The target was a DUF4258 domain-containing protein from Bacteroidota.

Target sequence: MLFEYSNHCLEQMHVRNISKQIIDSVMNKPDSIIYEKNKQQIYQKVTGQYLYRVFVNANRIPTLIKTVYKTSKISKYKTL

Starting nanobody, numbered sequentially along the chain: EVQLVESGGGLVQPGGSLRLSCAASGYDFSVLNFGWYRQAPGKGREFVAAINTGGSTYYADSVKGRFTISRDNSKNTVYLQMNSLRAEDTAVYYCAAQPVENLGLFYWGQGTQVTVSS

Computed backbone of the complex, before any changes:
């Protein structure tokens, strides 16, 4: 119970077949973290053929997972 | 590495009070969010209270109005004042720290036992 999930995030997980175990993996050991304005952070990890992107609201505790998606277009989102 | 040491647990009668302390070291205290979690025998660990770097506080519904979390940055210490204690508050209480630069990281203390019993 370390994270809360928005209703939107729960819907996207169902539609896109993304489990809480995958989100836990991304949050525990991300490949990268992007820090954005409005206290949003994006946690990214490549697993298998997909890049998973987890969008996090840092304004509250417990930390809120706002949405998640996966993409096979990994190079589009890589940064150096 | 964050090191967290809880203290202040003990045996108390229903309706009594306890104050837990969590001393933090090994990291910049000012960039840590803190929380208290508890675990009763045979149950999972549950959220109790949290305080962010700016001093904003958050509480589980079961403890609102009875428990107060606070932090003292000059002593690198977090407190949980527990009033009007009930038997269902009996648990091991854990302090947790979460760095604001990585919200997936959690550091845990070893826990302190709170027992509410006649």
């Amino acid at each position: 119970m370390l994270f809360e999930y928005s209703n939107h995030c729960l819907e996207q997980m169902h539609v896109r077949n993304i489990s809480k175990q995958i989100i836990d993996s991304v949050m525990n050991k991300p490949d990268s973290i992007i820090y954005e304005k409005n206290k949003q952070q994006i946690y990214q990890k490549v697993t298998g053929q997909y890049l998973y992107r987890v969008f996090v609201n840092a304004n509250r505790i417990p930390t809120l997972i706002k949405t998640v998606y996966k993409t096979s277009k990994i190079s589009k989102y890589k940064t150096l | 590495e964050v090191q967290l040491v809880e203290s202040g647990g003990g045996l108390v009668q229903p309706g009594g009070s306890l104050r837990l302390s969590c001393a933090a070291s090994g990291y910049d205290f000012s960039v840590l969010n803190f929380g208290w979690y508890r675990q009763a025998p045979g149950k999972g660990r549950e959220f109790v209270a949290a305080i962010n770097t700016g001093g904003s506080t958050y509480y589980a519904d079961s403890v609102k109005g009875r428990f107060t979390i606070s932090r003292d940055n000059s002593k690198n210490t977090v407190y949980l004042q527990m009033n009007s204690l009930r038997a269902e508050d009996t648990a091991v209480y854990y302090c947790a720290a979460q760095p604001v630069e990585n919200l997936g990281l959690f550091y845990w203390g070893q826990g302190t036992q709170v027992t509410v019993s006649s």

All structures and outcomes described here were predicted by computation, and none was measured.

The predicted affinity of the F106A mutant came out behind that of the starting design, which served as the baseline. Phe106, in the binder's CDR3, had rested against target Leu2 and Phe3, whereas alanine touched only target Met1. A methyl group was probably too small to cover the hydrophobic patch that the ring had occupied.

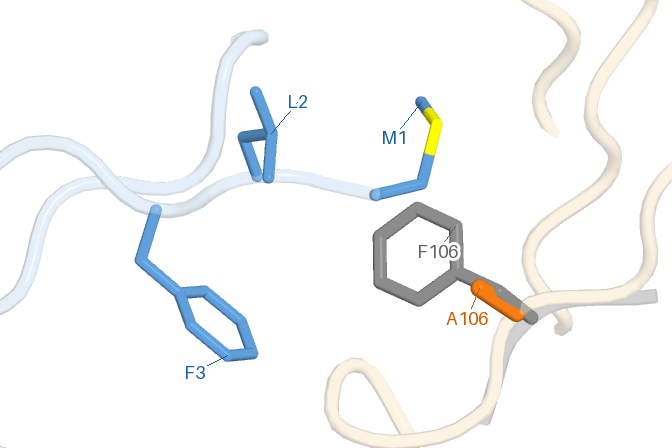
F106A beside target Met1, Leu2 and Phe3, with the old side chain in gray, the new one in orange and target residues in blue. Each close-up shows one of several predicted models, with close polar atoms joined by dashes; the text counts only contacts that most of the models share.

When N33G was modeled, it appeared to impair binding severely. Asn33 in CDR1 had lain against target Ile61, and with glycine there the nanobody could not be placed reliably on the target. Loss of that contact, added backbone flexibility, or both could have been responsible.

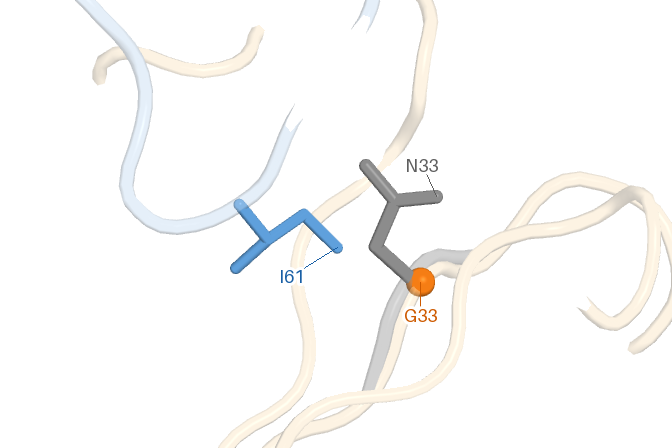
N33G laid onto the baseline pose, with target Ile61.

The model suggested that L103S left affinity far lower than before. Leu103 in CDR3 had nestled among target Gln41, Ala58 and Thr63 while its backbone hydrogen-bonded to target Tyr43. The serine mutant gave no dependable binding arrangement, plausibly because so short a side chain could not reproduce leucine's fit.

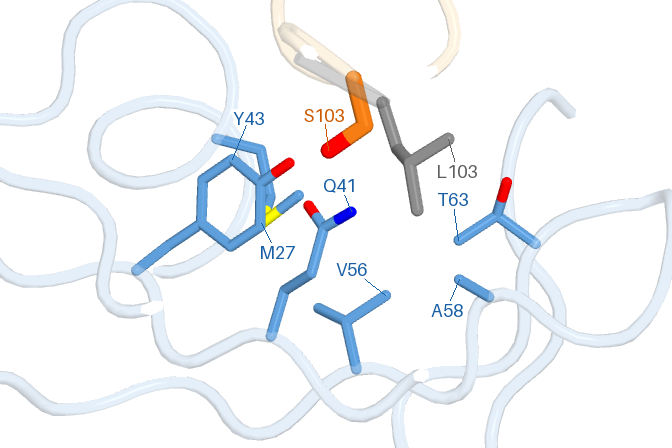
L103S laid onto the baseline pose, among target residues including Gln41, Tyr43, Ala58 and Thr63.

Given V100Y, the model expected essentially unaltered binding. Val100 in CDR3 had hydrogen-bonded to target Gln41 through its backbone. Tyrosine preserved that bond and also reached target Ala58, but the added contact brought no evident benefit. The main chain seemed to be what mattered here, and the baseline kept valine.

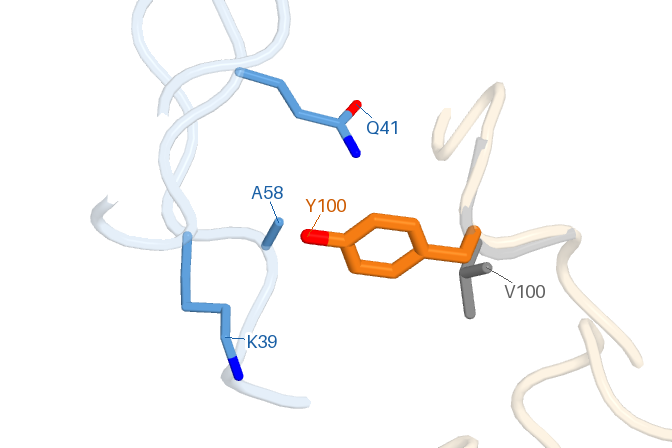
V100Y with target Lys39, Gln41 and Ala58.

With L103Q in place, the target was predicted to be engaged far less well than by the baseline. No reliable complex emerged to show whether glutamine could take over leucine's contacts with target Gln41, Ala58 and Thr63. Glutamine had ample length, but its polar amide and different branching probably suited the site poorly.

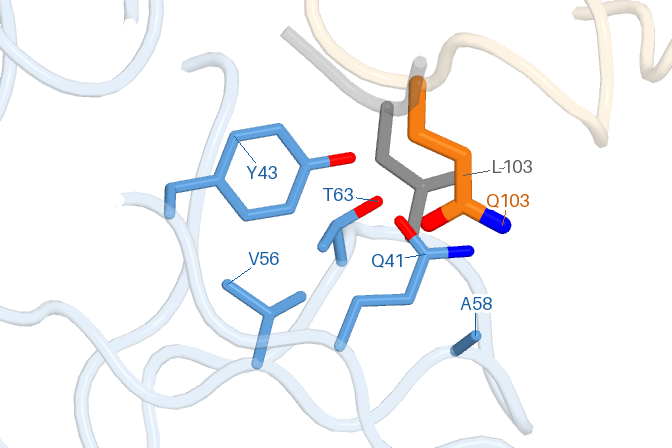
L103Q superimposed on the baseline pose, with target Gln41, Tyr43, Val56, Ala58 and Thr63.

The computed affinity of the N52H mutant fell far behind the baseline's. Asn52 in CDR2 had only grazed target Ile61, yet the histidine mutant had no well-defined position on the target. So slight a contact did not explain so large a loss, although the bulkier ring may have crowded the target loop or disturbed CDR2 itself.

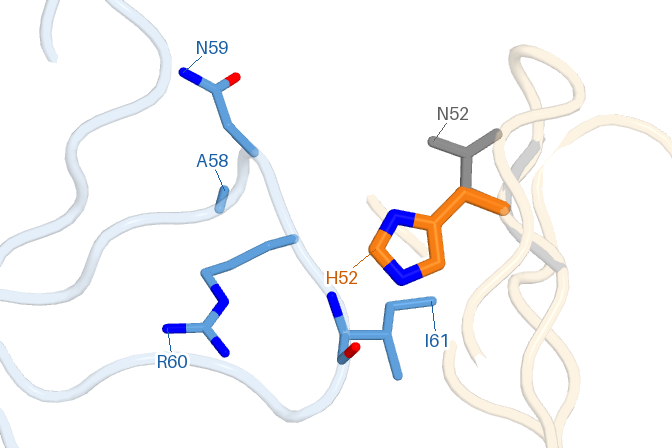
N52H laid onto the baseline pose, beside target Ala58, Asn59, Arg60 and Ile61.

Modeling L103N indicated that it greatly impaired binding, and the mutant's placement was uncertain. Asparagine branches at the same carbon as leucine but ends in an amide instead of two methyl groups. A roughly similar outline was apparently insufficient beside target Gln41, Ala58 and Thr63, perhaps because the amide would have had to shed water without finding hydrogen-bond partners.

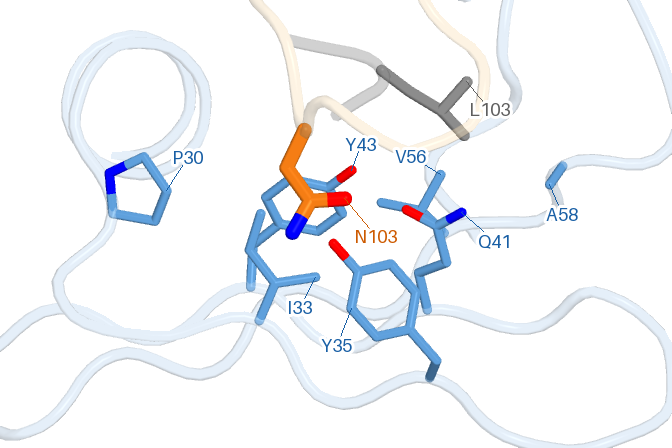
L103N overlaid on the baseline pose, with target residues including Gln41, Tyr43, Val56 and Ala58.

According to the model, F106I lowered affinity. Isoleucine held on to target Leu2 but lost phenylalanine's contact with target Phe3. Elsewhere, binder Asn52 settled against target Ile61, and binder Tyr58 lost its hydrogen bond to the backbone of target Asn59. These shifts complicated the reading, but hydrophobicity alone did not seem to replace the reach of the aromatic ring.

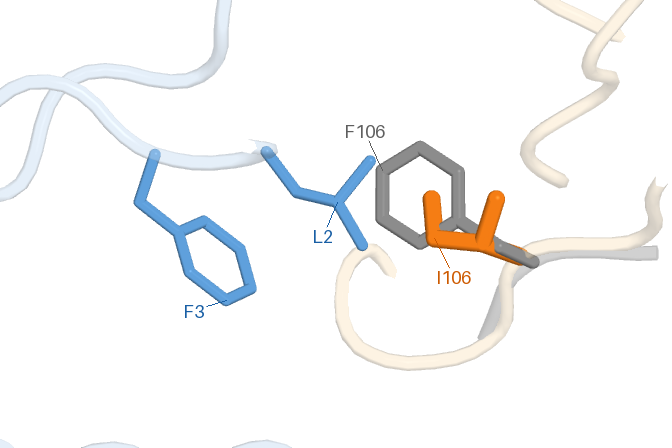
F106I with target Leu2 and Phe3.

For Q98H, the expected binding was sharply diminished. Gln98 in CDR3 had formed a hydrogen bond with target Thr63, and the histidine mutant yielded no trustworthy complex. Histidine can also form hydrogen bonds, but its rigid ring may have been unable to put a donor or acceptor where the flexible glutamine had.

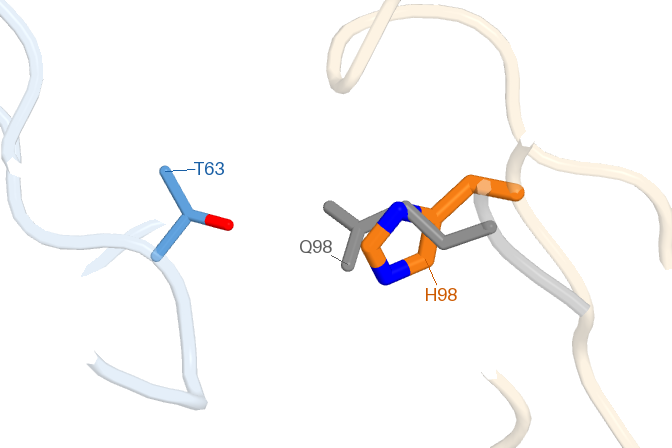
Q98H with target Thr63.

With V31T in place, the modeled nanobody engaged the target about as well as the baseline did. Neither valine nor threonine made a persistent target contact from this CDR1 position. Exchanging a methyl for a hydroxyl away from the binding contacts presumably changed little, and the mutation was not carried forward.

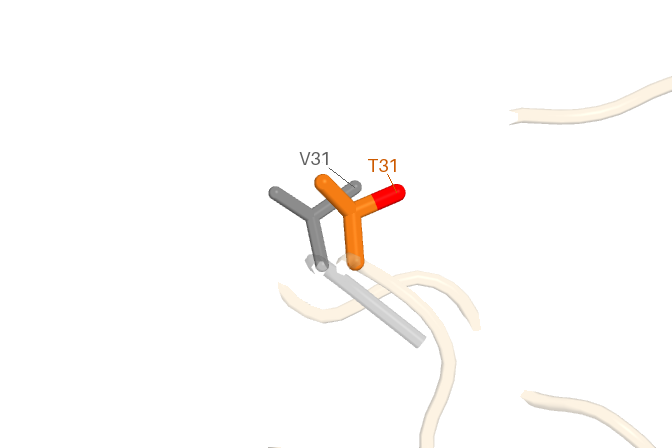
V31T, with no target residue near enough to be drawn.

Set against the baseline, the L103P mutant came out far behind in predicted affinity, with no convincing bound arrangement. Proline restricts the backbone and lacks an amide hydrogen. It could therefore have compromised both of leucine's roles, the side-chain packing against target Gln41, Ala58 and Thr63 and the backbone hydrogen bond to target Tyr43.

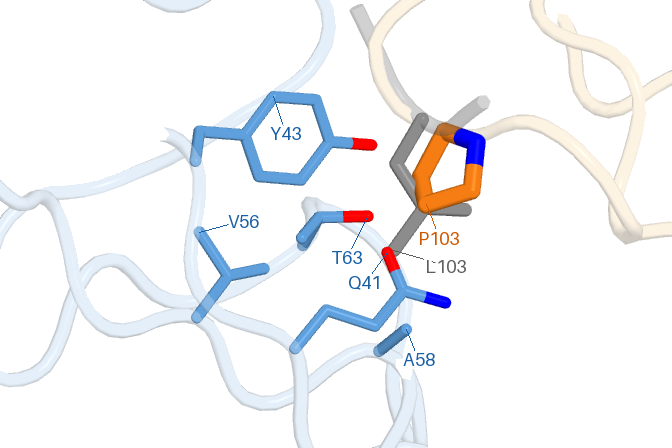
L103P with target Gln41, Tyr43, Val56, Ala58 and Thr63.

The L103T mutation, once modeled, appeared to impair binding, though less drastically than the earlier replacements of this leucine. Threonine is shorter and branches next to the backbone, so it probably fitted poorly among target Gln41, Ala58 and Thr63. Its placement was also unresolved, leaving no contacts to explain the milder loss.

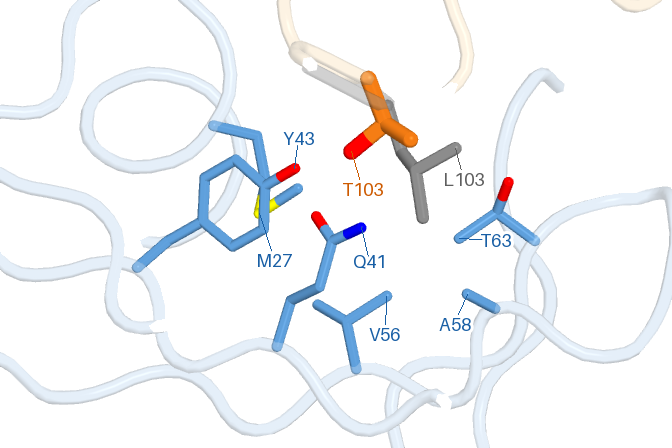
L103T laid onto the baseline pose, with target residues including Gln41, Tyr43, Ala58 and Thr63.

The model suggested that V100M left affinity about where it had been. Methionine made the same backbone hydrogen bond to target Gln41 and added nothing else. Valine, tyrosine and methionine had now performed alike despite their different shapes, which supported a mainly backbone role for this position. Valine again stayed.

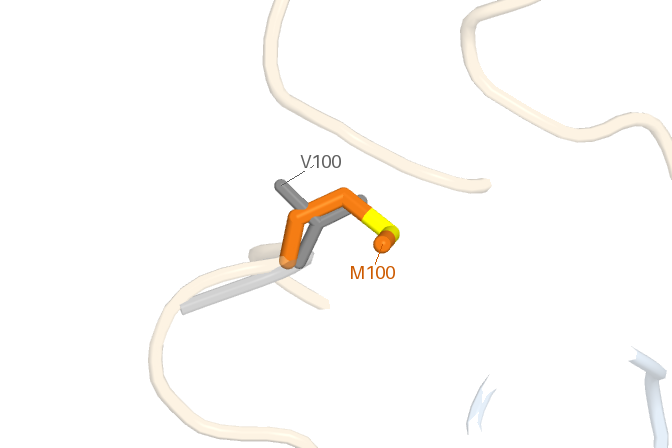
V100M, with no target residue close enough to be shown.

Given L103I, the model expected greatly diminished binding and could not settle on a bound orientation. Isoleucine matches leucine in size and is similarly hydrophobic, but it branches one carbon nearer the backbone. The result implied that the site formed by target Gln41, Ala58 and Thr63, or the CDR3 conformation that reached it, depended on leucine's particular shape.

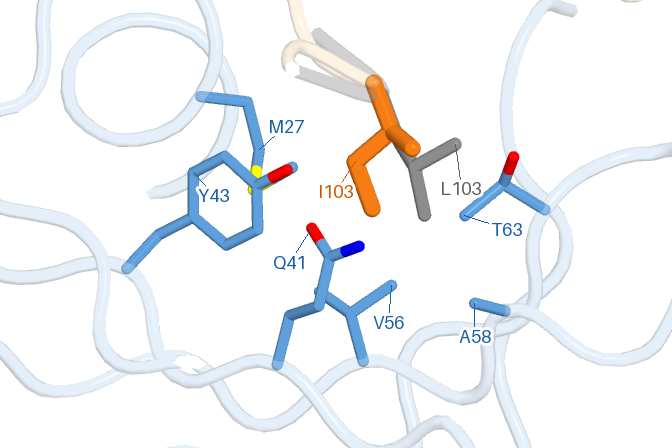
L103I superimposed on the baseline pose, with target residues including Gln41, Tyr43, Ala58 and Thr63.

With F106T, predicted engagement of the target was weaker than the baseline's. Threonine gave up target Leu2 and Phe3, instead touching target Met1 and hydrogen-bonding to its backbone. Binder Gln98 also gained contact with that methionine, while framework Trp108 lost its hold on target Leu2. As with alanine, contacts at the target's first residue did not appear to compensate for the missing ring.

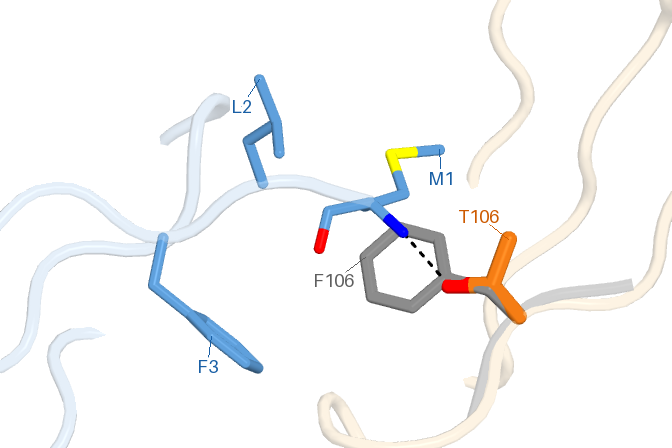
F106T with target Met1, Leu2 and Phe3.

The predicted affinity of the E101K mutant came out ahead of the baseline's. Glu101 in CDR3 had met target Tyr35 only through a backbone hydrogen bond. Lysine kept that bond and also lay against the tyrosine. Its long aliphatic stem and positive charge are both suited to an aromatic neighbor, so this contact was a plausible source of the gain. The mutant became the new baseline.

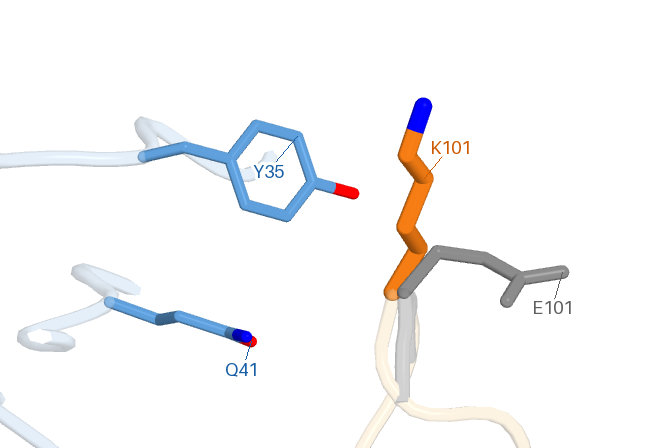
E101K with target Tyr35 and Gln41.

When K101V was modeled on that baseline, it appeared to weaken binding. Valine retained the backbone hydrogen bond to target Tyr35 but lost the packing against it. A short hydrophobic side chain thus seemed no substitute for lysine, although the comparison could not separate length from charge. Lys101 was retained.

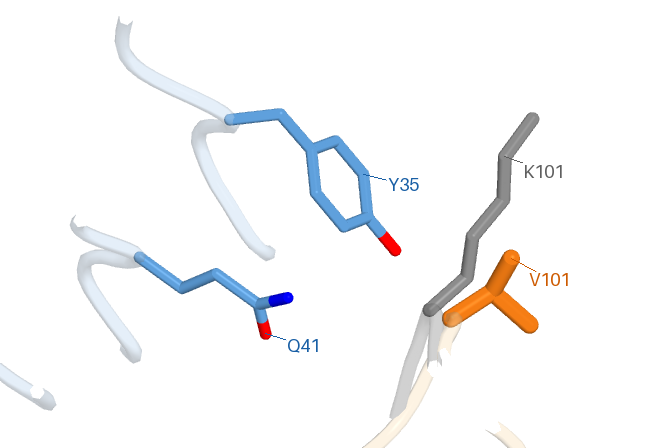
K101V with target Tyr35 and Gln41.

The model indicated that Y58F raised affinity above the baseline's. Binder Tyr58, in CDR2, had leaned on target Arg60 and Ile61 and hydrogen-bonded to the backbone of target Asn59. Phenylalanine kept the packing and lost the bond, so the contacts alone did not explain the gain. The hydroxyl may have cost more to strip of water than its bond repaid. Phe58 joined Lys101 in the baseline.

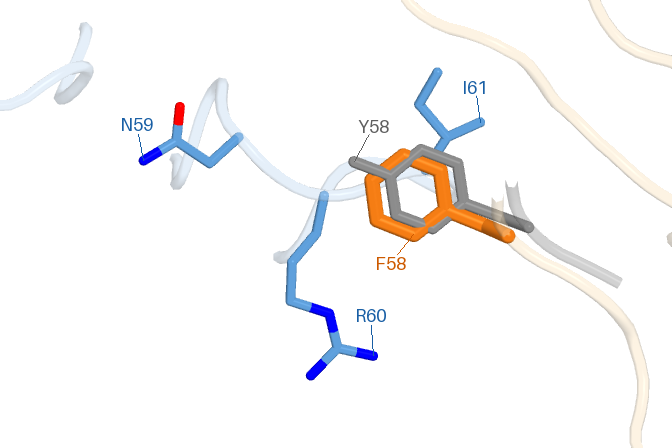
Y58F with target Asn59, Arg60 and Ile61.

For G104N, the model expected much diminished binding. Gly104 in CDR3 had only brushed target Phe3, Met27 and Tyr43, and the asparagine mutant could not be positioned with any certainty. There may have been no room for a side chain, or the loop may have needed glycine's backbone freedom to present the neighboring Leu103.

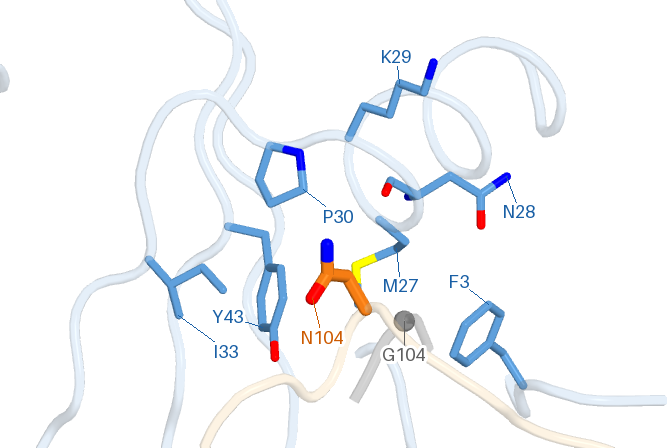
G104N laid onto the baseline pose, with target residues including Phe3, Met27 and Tyr43.

The best design overall carried E101K and Y58F. Its predicted binding was far better than that of the starting nanobody, although confidence in its modeled interface was only moderate.

Final sequence: EVQLVESGGGLVQPGGSLRLSCAASGYDFSVLNFGWYRQAPGKGREFVAAINTGGSTFYADSVKGRFTISRDNSKNTVYLQMNSLRAEDTAVYYCAAQPVKNLGLFYWGQGTQVTVSS

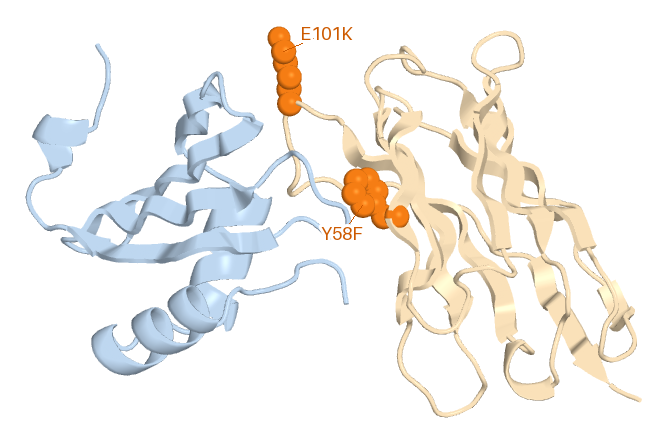
The whole final complex, with the target in pale blue, the binder in pale orange and the side chains of binder Phe58 and Lys101 as orange spheres.

The predictions favored a binder that held this target mainly through CDR3. They called for leucine at position 103, fitted against target Gln41, Ala58 and Thr63, with glycine beside it at 104 and glutamine at 98 to hydrogen-bond to target Thr63. Phenylalanine was preferred at 106, where it covered target Leu2 and Phe3, with binder Trp108 sharing the leucine. The backbones of binder residues 100, 101 and 103 bonded to the target strand residues Gln41, Tyr35 and Tyr43, respectively. At 101, the long, positively charged lysine added side-chain packing and was favored over glutamate and valine.

At the target loop around Ile61, the predictions favored phenylalanine over tyrosine at binder position 58, and the original asparagines at 33 and 52. Binder Phe47 and Ala50 also touched this loop, and binder Asn102 touched target Ile33, but these three and Trp108 were never mutated, so their importance remained untested.

Binder positions 31 and 100 accepted the substitutions tried without predicted gain or loss. The changes to avoid, on the same computed evidence, were replacing Leu103 even with isoleucine, trading the Phe106 ring for a smaller side chain, removing the Asn33 side chain, putting histidine at 52 or 98, and enlarging Gly104 to asparagine. Sparse contact did not make Asn52 or Gly104 safe to change, and a hydrogen bond at 58 or 106 was worth less in these models than a well-placed phenylalanine.